Researcher: The target is a transcriptional regulator from Cyanobacteriota, possibly one domain of it: MRSGQQPRTTIFFGIIIMSSSFSQGMVVTIICEAVLQERLIKLLQALNVSGYTIIPAQGAGSHGKRMGDMAGYNTNIEVKTIVTPEISDQLLEKLKQFQGSHALIAFRQKVEGLFD

The starting minibinder is: MPRRLSVHLVPNEDPDEPRFAVELEDGALPVGSANDEAEAIATAQRLIRENAESMLRRFGNGVLVDIVLLD

A model of the two together, with the target as the first chain:
Amino acid sequence: MRSGQQPRTTIFFGIIIMSSSFSQGMVVTIICEAVLQERLIKLLQALNVSGYTIIPAQGAGSHGKRMGDMAGYNTNIEVKTIVTPEISDQLLEKLKQFQGSHALIAFRQKVEGLFD
Amino acid sequence: MPRRLSVHLVPNEDPDEPRFAVELEDGALPVGSANDEAEAIATAQRLIRENAESMLRRFGNGVLVDIVLLD
């Protein structure tokens, strides 16, 4: 039974879904050194994450100190995915294992929408 | 150990001011403002990206941030 909150009804352009079928999720964004890309993809696959995007992180002046810096390019990536709150907790917990010489920032925020 | 932080989206009750303040819990980011929730989230993300080096220098090479709407 409801505890005094009303679910928010959301209509996406071109799609109308009853409010009881909407789900809450988390958008997780990870900015890290590109050398971590393979490990991140393996982690996402192990958590059965259905999709993600990977883009170069900006900064011609951002000073990468790794292999890519020989060419003067930014060596960071941004990985973004939308997951359940439970998977987001598991993901952030496992990201702690990436400690060491490699820099990583992750942030997340709640989102409502259509999920598989 | 990575440091875990929160960025708070704080509603402003004054109708003549921006509807949200955007604040890092420990004050490591500049304070931002926004006029709706989507803008507040985008502002928080921008502040994190723009200040990533400072955050990594201050808190170590791993930082985990929750962006949280208060209230």
């Amino acid at each position: 039974m409801r505890s005094g909150q009303q679910p928010r009804t959301t209509i996406f352009f071109g799609i109308i879904i009853m409010s009881s079928s909407f789900s809450q999720g988390m958008v997780v964004t990870i900015i890290c050194e590109a050398v971590l890309q393979e490990r991140l993809i393996k982690l996402l696959q192990a958590l059965n994450v259905s999709g993600y995007t990977i883009i170069p992180a900006q900064g011609a002046g951002s000073h990468g100190k790794r292999m890519g810096d020989m060419a003067g390019y930014n060596t960071n990536i941004e990985v973004k995915t939308i997951v359940t709150p439970e998977i987001s907790d598991q993901l952030l917990e496992k990201l702690k294992q990436f400690q060491g010489s490699h820099a990583l920032i992750a942030f997340r925020q709640k989102v409502e929408g259509l999920f598989d | 150990m990575p440091r875990r932080l929160s960025v708070h989206l704080v509603p402003n009750e004054d109708p003549d001011e921006p509807r949200f303040a955007v604040e890092l819990e420990d004050g490591a980011l500049p304070v931002g403002s926004a006029n709706d929730e989507a803008e507040a989230i985008a502002t928080a993300q921008r502040l994190i990206r723009e200040n990533a080096e400072s955050m990594l220098r201050r808190f170590g090479n791993g930082v985990l941030v929750d962006i949280v709407l208060l209230d």

Modeller: All structures and binding outcomes here are predictions, with no affinity measurements behind them.

Researcher: The first round is I48W, in the binder's helix, where isoleucine rests against target I105 and F107. What happens?

Modeller: Predicted affinity is far lower. The variant has no reliable placement on the target, so its contacts are unknown. Tryptophan is probably too large for the space that isoleucine fills.

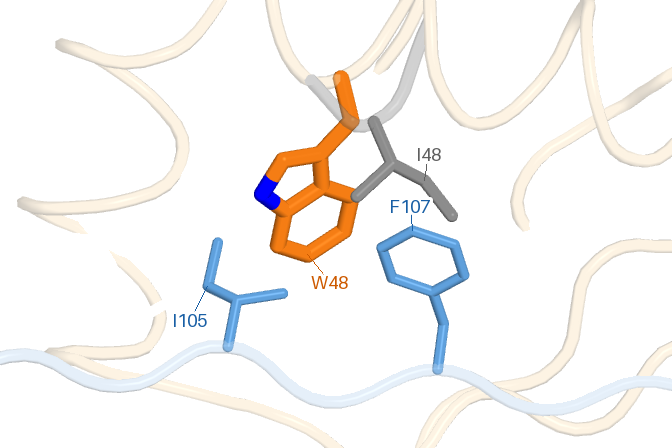
Binder I48W overlaid on the earlier pose by target I105 and F107, with the old side chain gray, the new one orange and target residues blue. Each close-up shows one of several predicted models, with close polar atoms joined by dashes; the description keeps to bonds found in a majority of the models.

Researcher: What about L24A, in the binder's second strand? That leucine has no steady contact with the target.

Modeller: It ranks far better and becomes the best design so far. Alanine makes no steady contact either, but binder E53 now meets target R66, and binder L56 meets target M67. The effect seems indirect, perhaps through a change in how the binder's own fold settles.

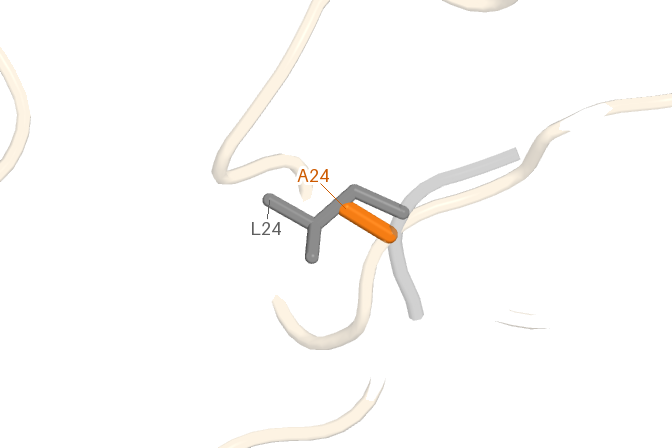
Binder L24A, with no target residue near enough to draw.

Researcher: With A24 carried forward, how does Q45F fare? This helix glutamine lies against target F107 and hydrogen-bonds to target Q109.

Modeller: It is predicted to be very harmful, and no dependable complex emerges. Phenylalanine cannot supply that hydrogen bond, and its ring may also crowd the site.

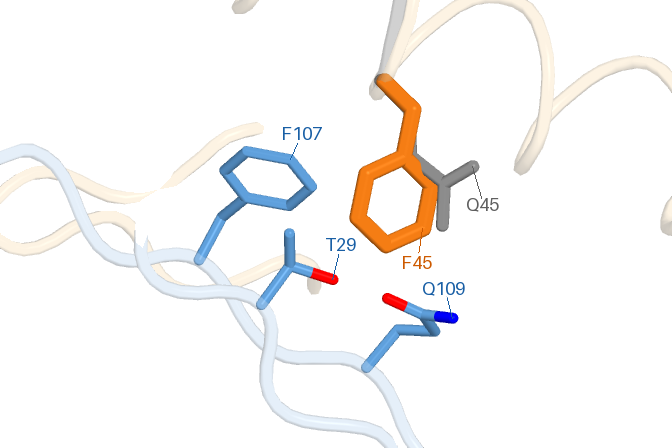
Binder Q45F overlaid on the earlier pose, with target T29, F107 and Q109.

Researcher: In the binder's fourth strand, V63 makes backbone hydrogen bonds with target L104 and A106. What does V63F do?

Modeller: It is expected to reduce affinity sharply. The backbone bonds persist, the ring touches target I105, and binder L64 gains target A106, while binder E53 loses target R66. These contacts do not readily explain so large a drop, though the ring may strain the packing nearby.

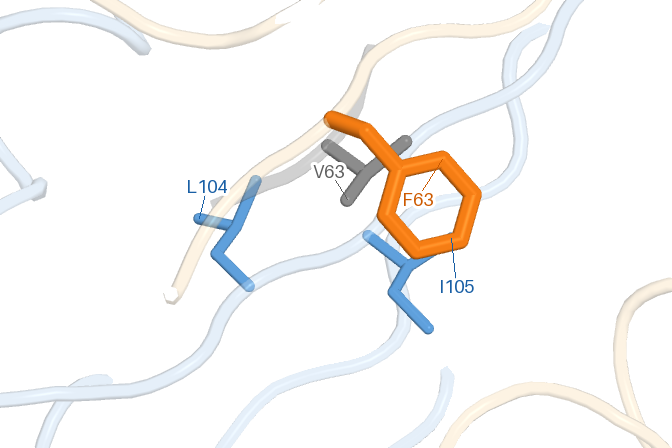
Binder V63F beside target L104 and I105.

Researcher: N61V changes the binder loop just before that strand. Asparagine hydrogen-bonds to the backbone of target G100, touches target H102 and pairs backbone to backbone with target L104.

Modeller: The variant ranks far worse and cannot be placed with confidence. A branched, nonpolar side chain may suit neither the shape of this loop nor the polar target backbone beside it.

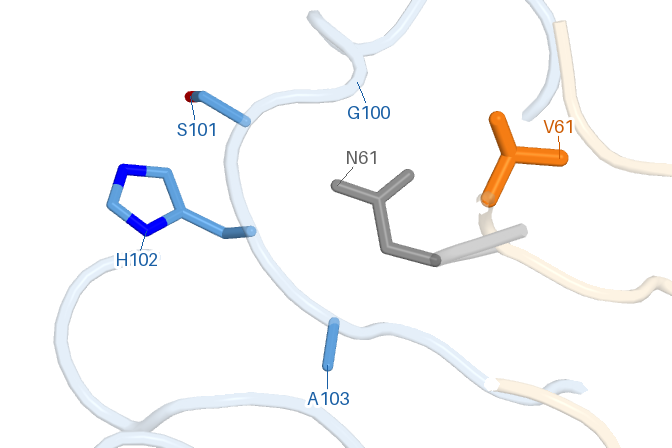
Binder N61V overlaid on the earlier pose, with target G100, S101, H102 and A103.

Researcher: Back in the helix, what if Q45V replaces the glutamine that touches target F107 and bonds to target Q109?

Modeller: It is predicted to bind much more weakly. Valine still touches F107, but the hydrogen bond is gone, and binder I67 loses its own contact with F107. Since both a larger and a smaller nonpolar residue fare badly, glutamine's polar tip probably matters.

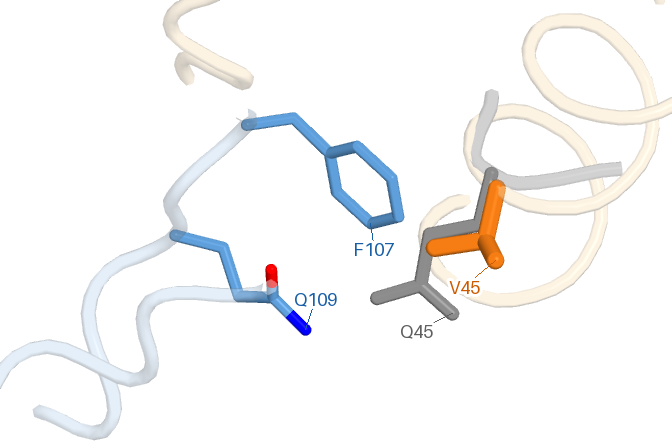
Binder Q45V with target F107 and Q109.

Researcher: And I67S, in the fourth strand? Isoleucine sits against target F107 and Q109, and its backbone pairs with target R108.

Modeller: Predicted affinity falls steeply, leaving no trustworthy bound arrangement. Serine could still offer the backbone bond, so the likely cost is the lost hydrophobic cover over F107.

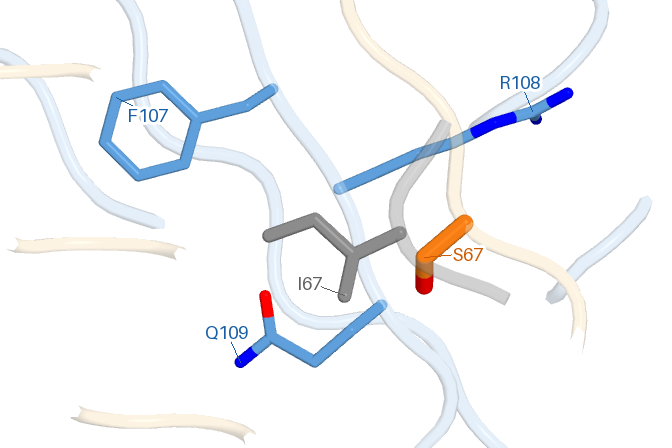
Binder I67S overlaid on the earlier pose, with target F107, R108 and Q109.

Researcher: The next round is G62I, at the start of the same strand, where glycine only grazes target L104.

Modeller: This substitution is expected to enhance affinity, and it joins A24 in the best design so far. Isoleucine reaches target F98 and Q99. It plausibly covers surface that glycine leaves bare, and its branched side chain may also steady the strand.

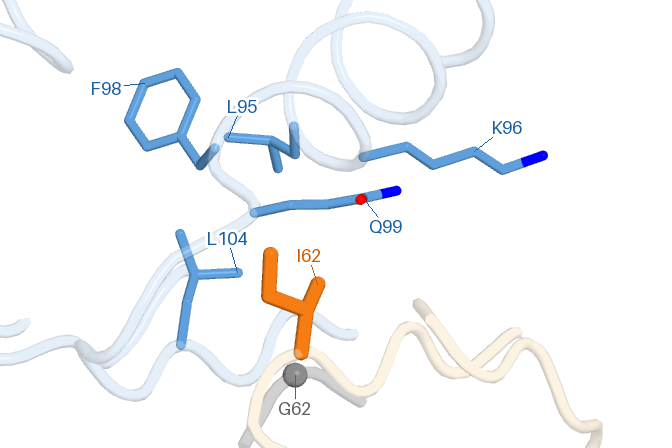
Binder G62I among target L95, K96, F98, Q99 and L104.

Researcher: On that background, what comes of E53K? This helix glutamate has only a glancing contact with target R66.

Modeller: It is predicted to be harmless, with no real gain, so E53 stays. Lysine touches target M70 instead. Tolerance of a reversed charge suggests that any attraction to R66 contributes little.

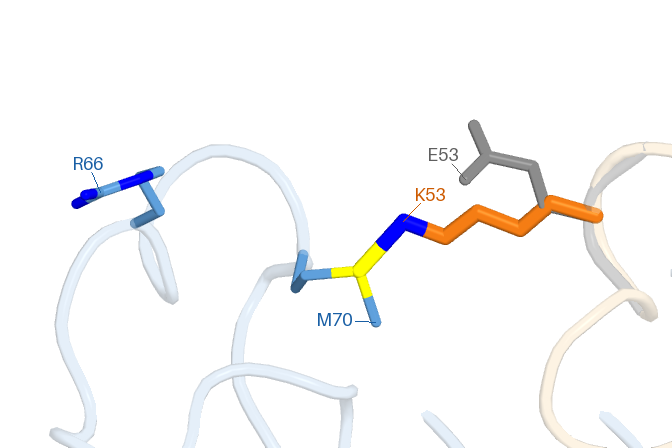
Binder E53K with target R66 and M70.

Researcher: How about V65K? This fourth-strand valine pairs its backbone with target A106 and R108 and leans on target F107.

Modeller: It ranks far worse, and how it would sit on the target is unclear. Lysine probably brings a charge into the hydrophobic patch around F107, where shedding its surrounding water would be costly.

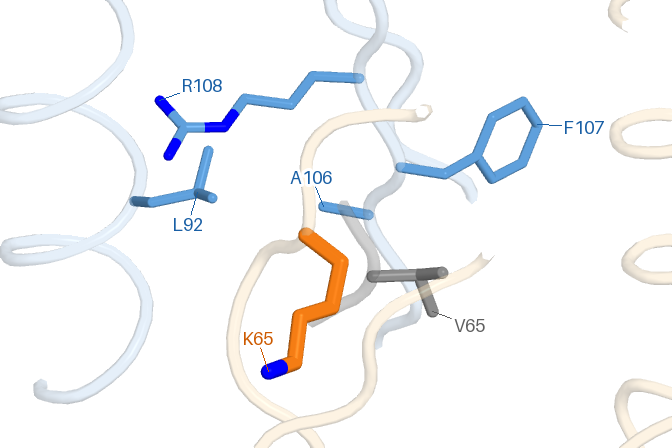
Binder V65K overlaid on the earlier pose, with target L92, A106, F107 and R108.

Researcher: L56V shortens a helix leucine that contacts target A103. What is the result?

Modeller: Predicted affinity is about the same, and L56 is retained. Valine touches target A103 and I105, while binder N61 gains target H102 and binder I62 loses target Q99. A smaller hydrophobic residue seems to serve equally well here.

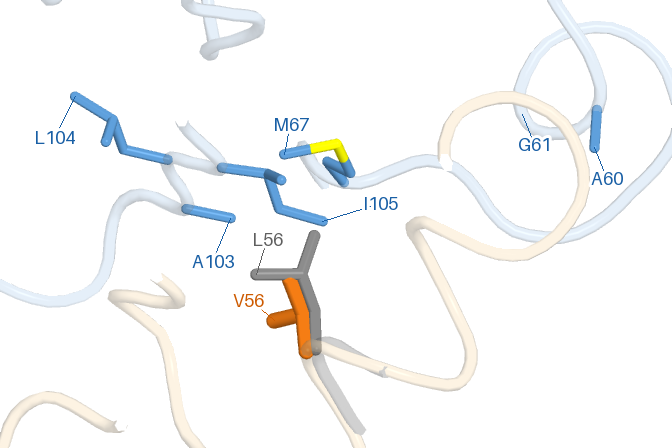
Binder L56V with nearby target residues, including M67, A103 and I105.

Researcher: And L56K, replacing that same leucine next to target A103?

Modeller: That is predicted to be very harmful, with no convincing bound structure. Set beside valine, it suggests that this position allows some change in size but needs to stay nonpolar.

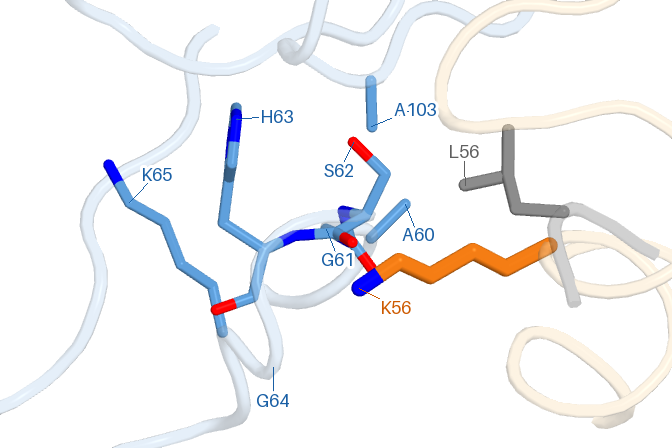
Binder L56K overlaid on the earlier pose, with target A60 through K65 and A103.

Researcher: In the fourth strand, binder D66 forms a salt bridge with target R108. How does D66S compare?

Modeller: It is expected to reduce affinity greatly, and its position on the target is uncertain. Serine is short and neutral, so the missing charge pair is the likely cause.

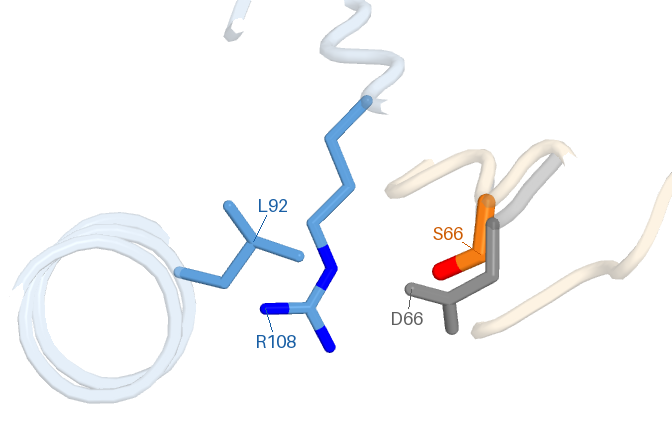
Binder D66S overlaid on the earlier pose, with target L92 and R108.

Researcher: I67H returns to the isoleucine that contacts target F107 and Q109 and pairs with the backbone of target R108. What follows?

Modeller: The variant is predicted to bind far more weakly. The binder shifts, histidine keeps only the Q109 contact, and binder L64 loses target L95. Together with serine, this suggests that bulk alone is insufficient and that the site favors an aliphatic side chain.

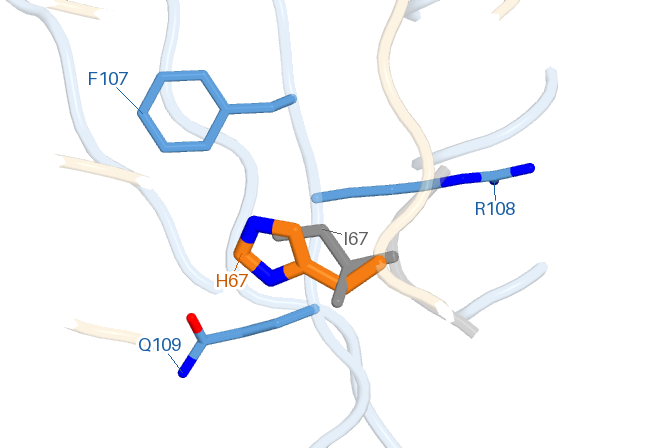
Binder I67H with target F107, R108 and Q109.

Researcher: What about P2N, in the binder's opening loop? Proline lies against target K96 and Q99.

Modeller: It ranks about level, so P2 stays. Asparagine hydrogen-bonds to the backbone of target K96, while binder I62 loses target Q99. This peripheral position may simply trade one modest interaction for another.

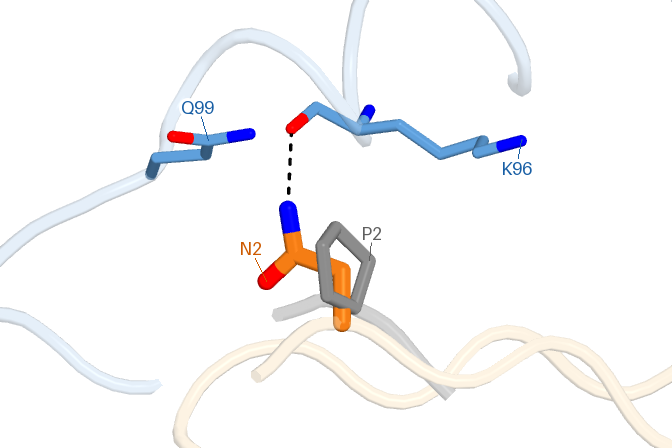
Binder P2N with target K96 and Q99.

Researcher: In the best design so far, binder N61 hydrogen-bonds to the backbone of target H102 and pairs its own backbone with target L104. What does N61S do?

Modeller: It is predicted to be harmless but brings no advantage, and it is not carried forward. Serine keeps only the backbone pairing with L104. Asparagine's side-chain bond therefore looks dispensable, and valine's earlier trouble may reflect branching or lack of polarity, although that round preceded G62I.

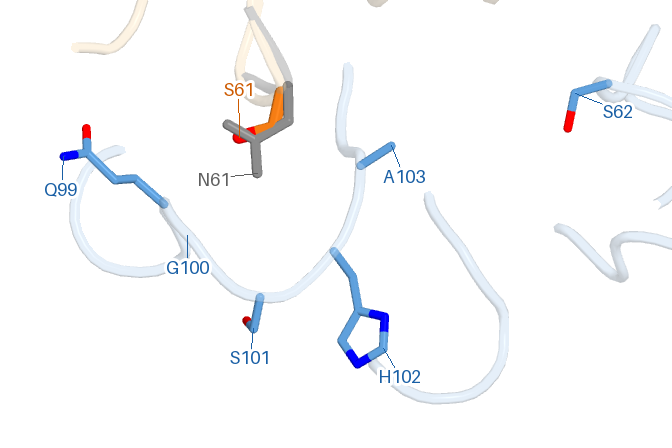
Binder N61S with target S62 and Q99 through A103.

Researcher: How does D66Q fare, in place of the aspartate that bridges to target R108?

Modeller: Predicted affinity is much lower, and no reliable complex is found. Glutamine has more reach than serine and can hydrogen-bond, yet both fare badly, which points to the negative charge as the important feature.

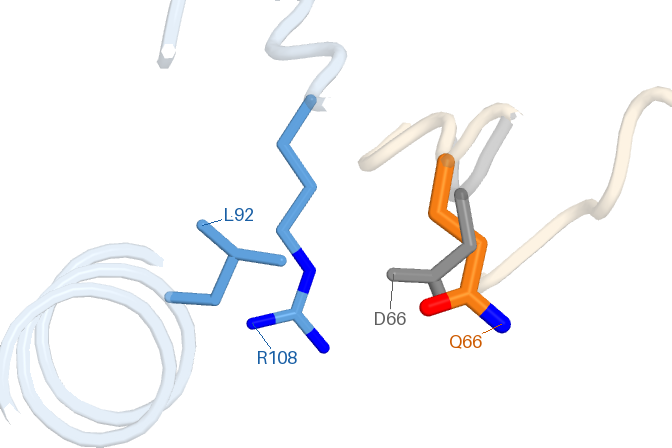
Binder D66Q overlaid on the earlier pose, with target L92 and R108.

Researcher: Which design is best overall?

Modeller: The one carrying L24A and G62I, which ranks far better than the start and has a confidently predicted interface: MPRRLSVHLVPNEDPDEPRFAVEAEDGALPVGSANDEAEAIATAQRLIRENAESMLRRFGNIVLVDIVLLD

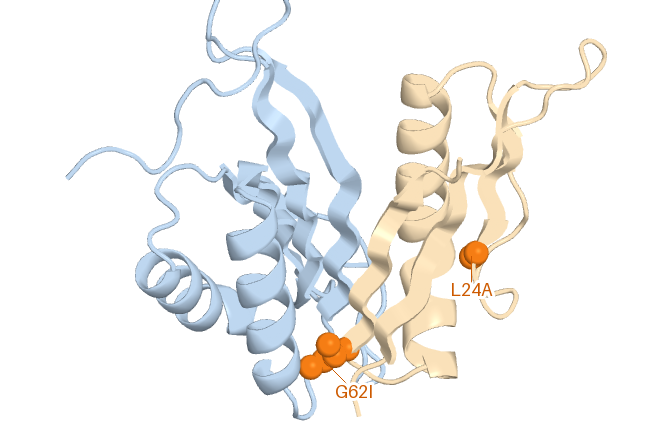
The whole final complex, with the target pale blue, the binder pale orange and the side chains changed by L24A and G62I as orange spheres.

Researcher: So what does this target want from a binder?

Modeller: The predictions favor a binder strand that pairs its backbone with target L104, A106 and R108, alongside a helix that helps cover target I105 and F107. Binder I48, V63, V65 and I67 form the hydrophobic center, where medium-sized aliphatic side chains appear to fit best. Isoleucine at binder position 62 extends that coverage to target F98 and Q99, and either leucine or valine serves at 56.

They also favor two polar residues on the binder: glutamine at 45 to hydrogen-bond with target Q109, and aspartate at 66 to pair with target R108. Away from the contact surface, alanine is preferred to leucine at 24. Binder positions 2 and 53 tolerate the substitutions tried, and 61 accepts either asparagine or serine, both small and polar.

The binder changes they disfavor are aromatic bulk at 48 or 63, lysine at 56 or 65, polar residues at 67, nonpolar residues at 45, valine at 61 and loss of the negative charge at 66.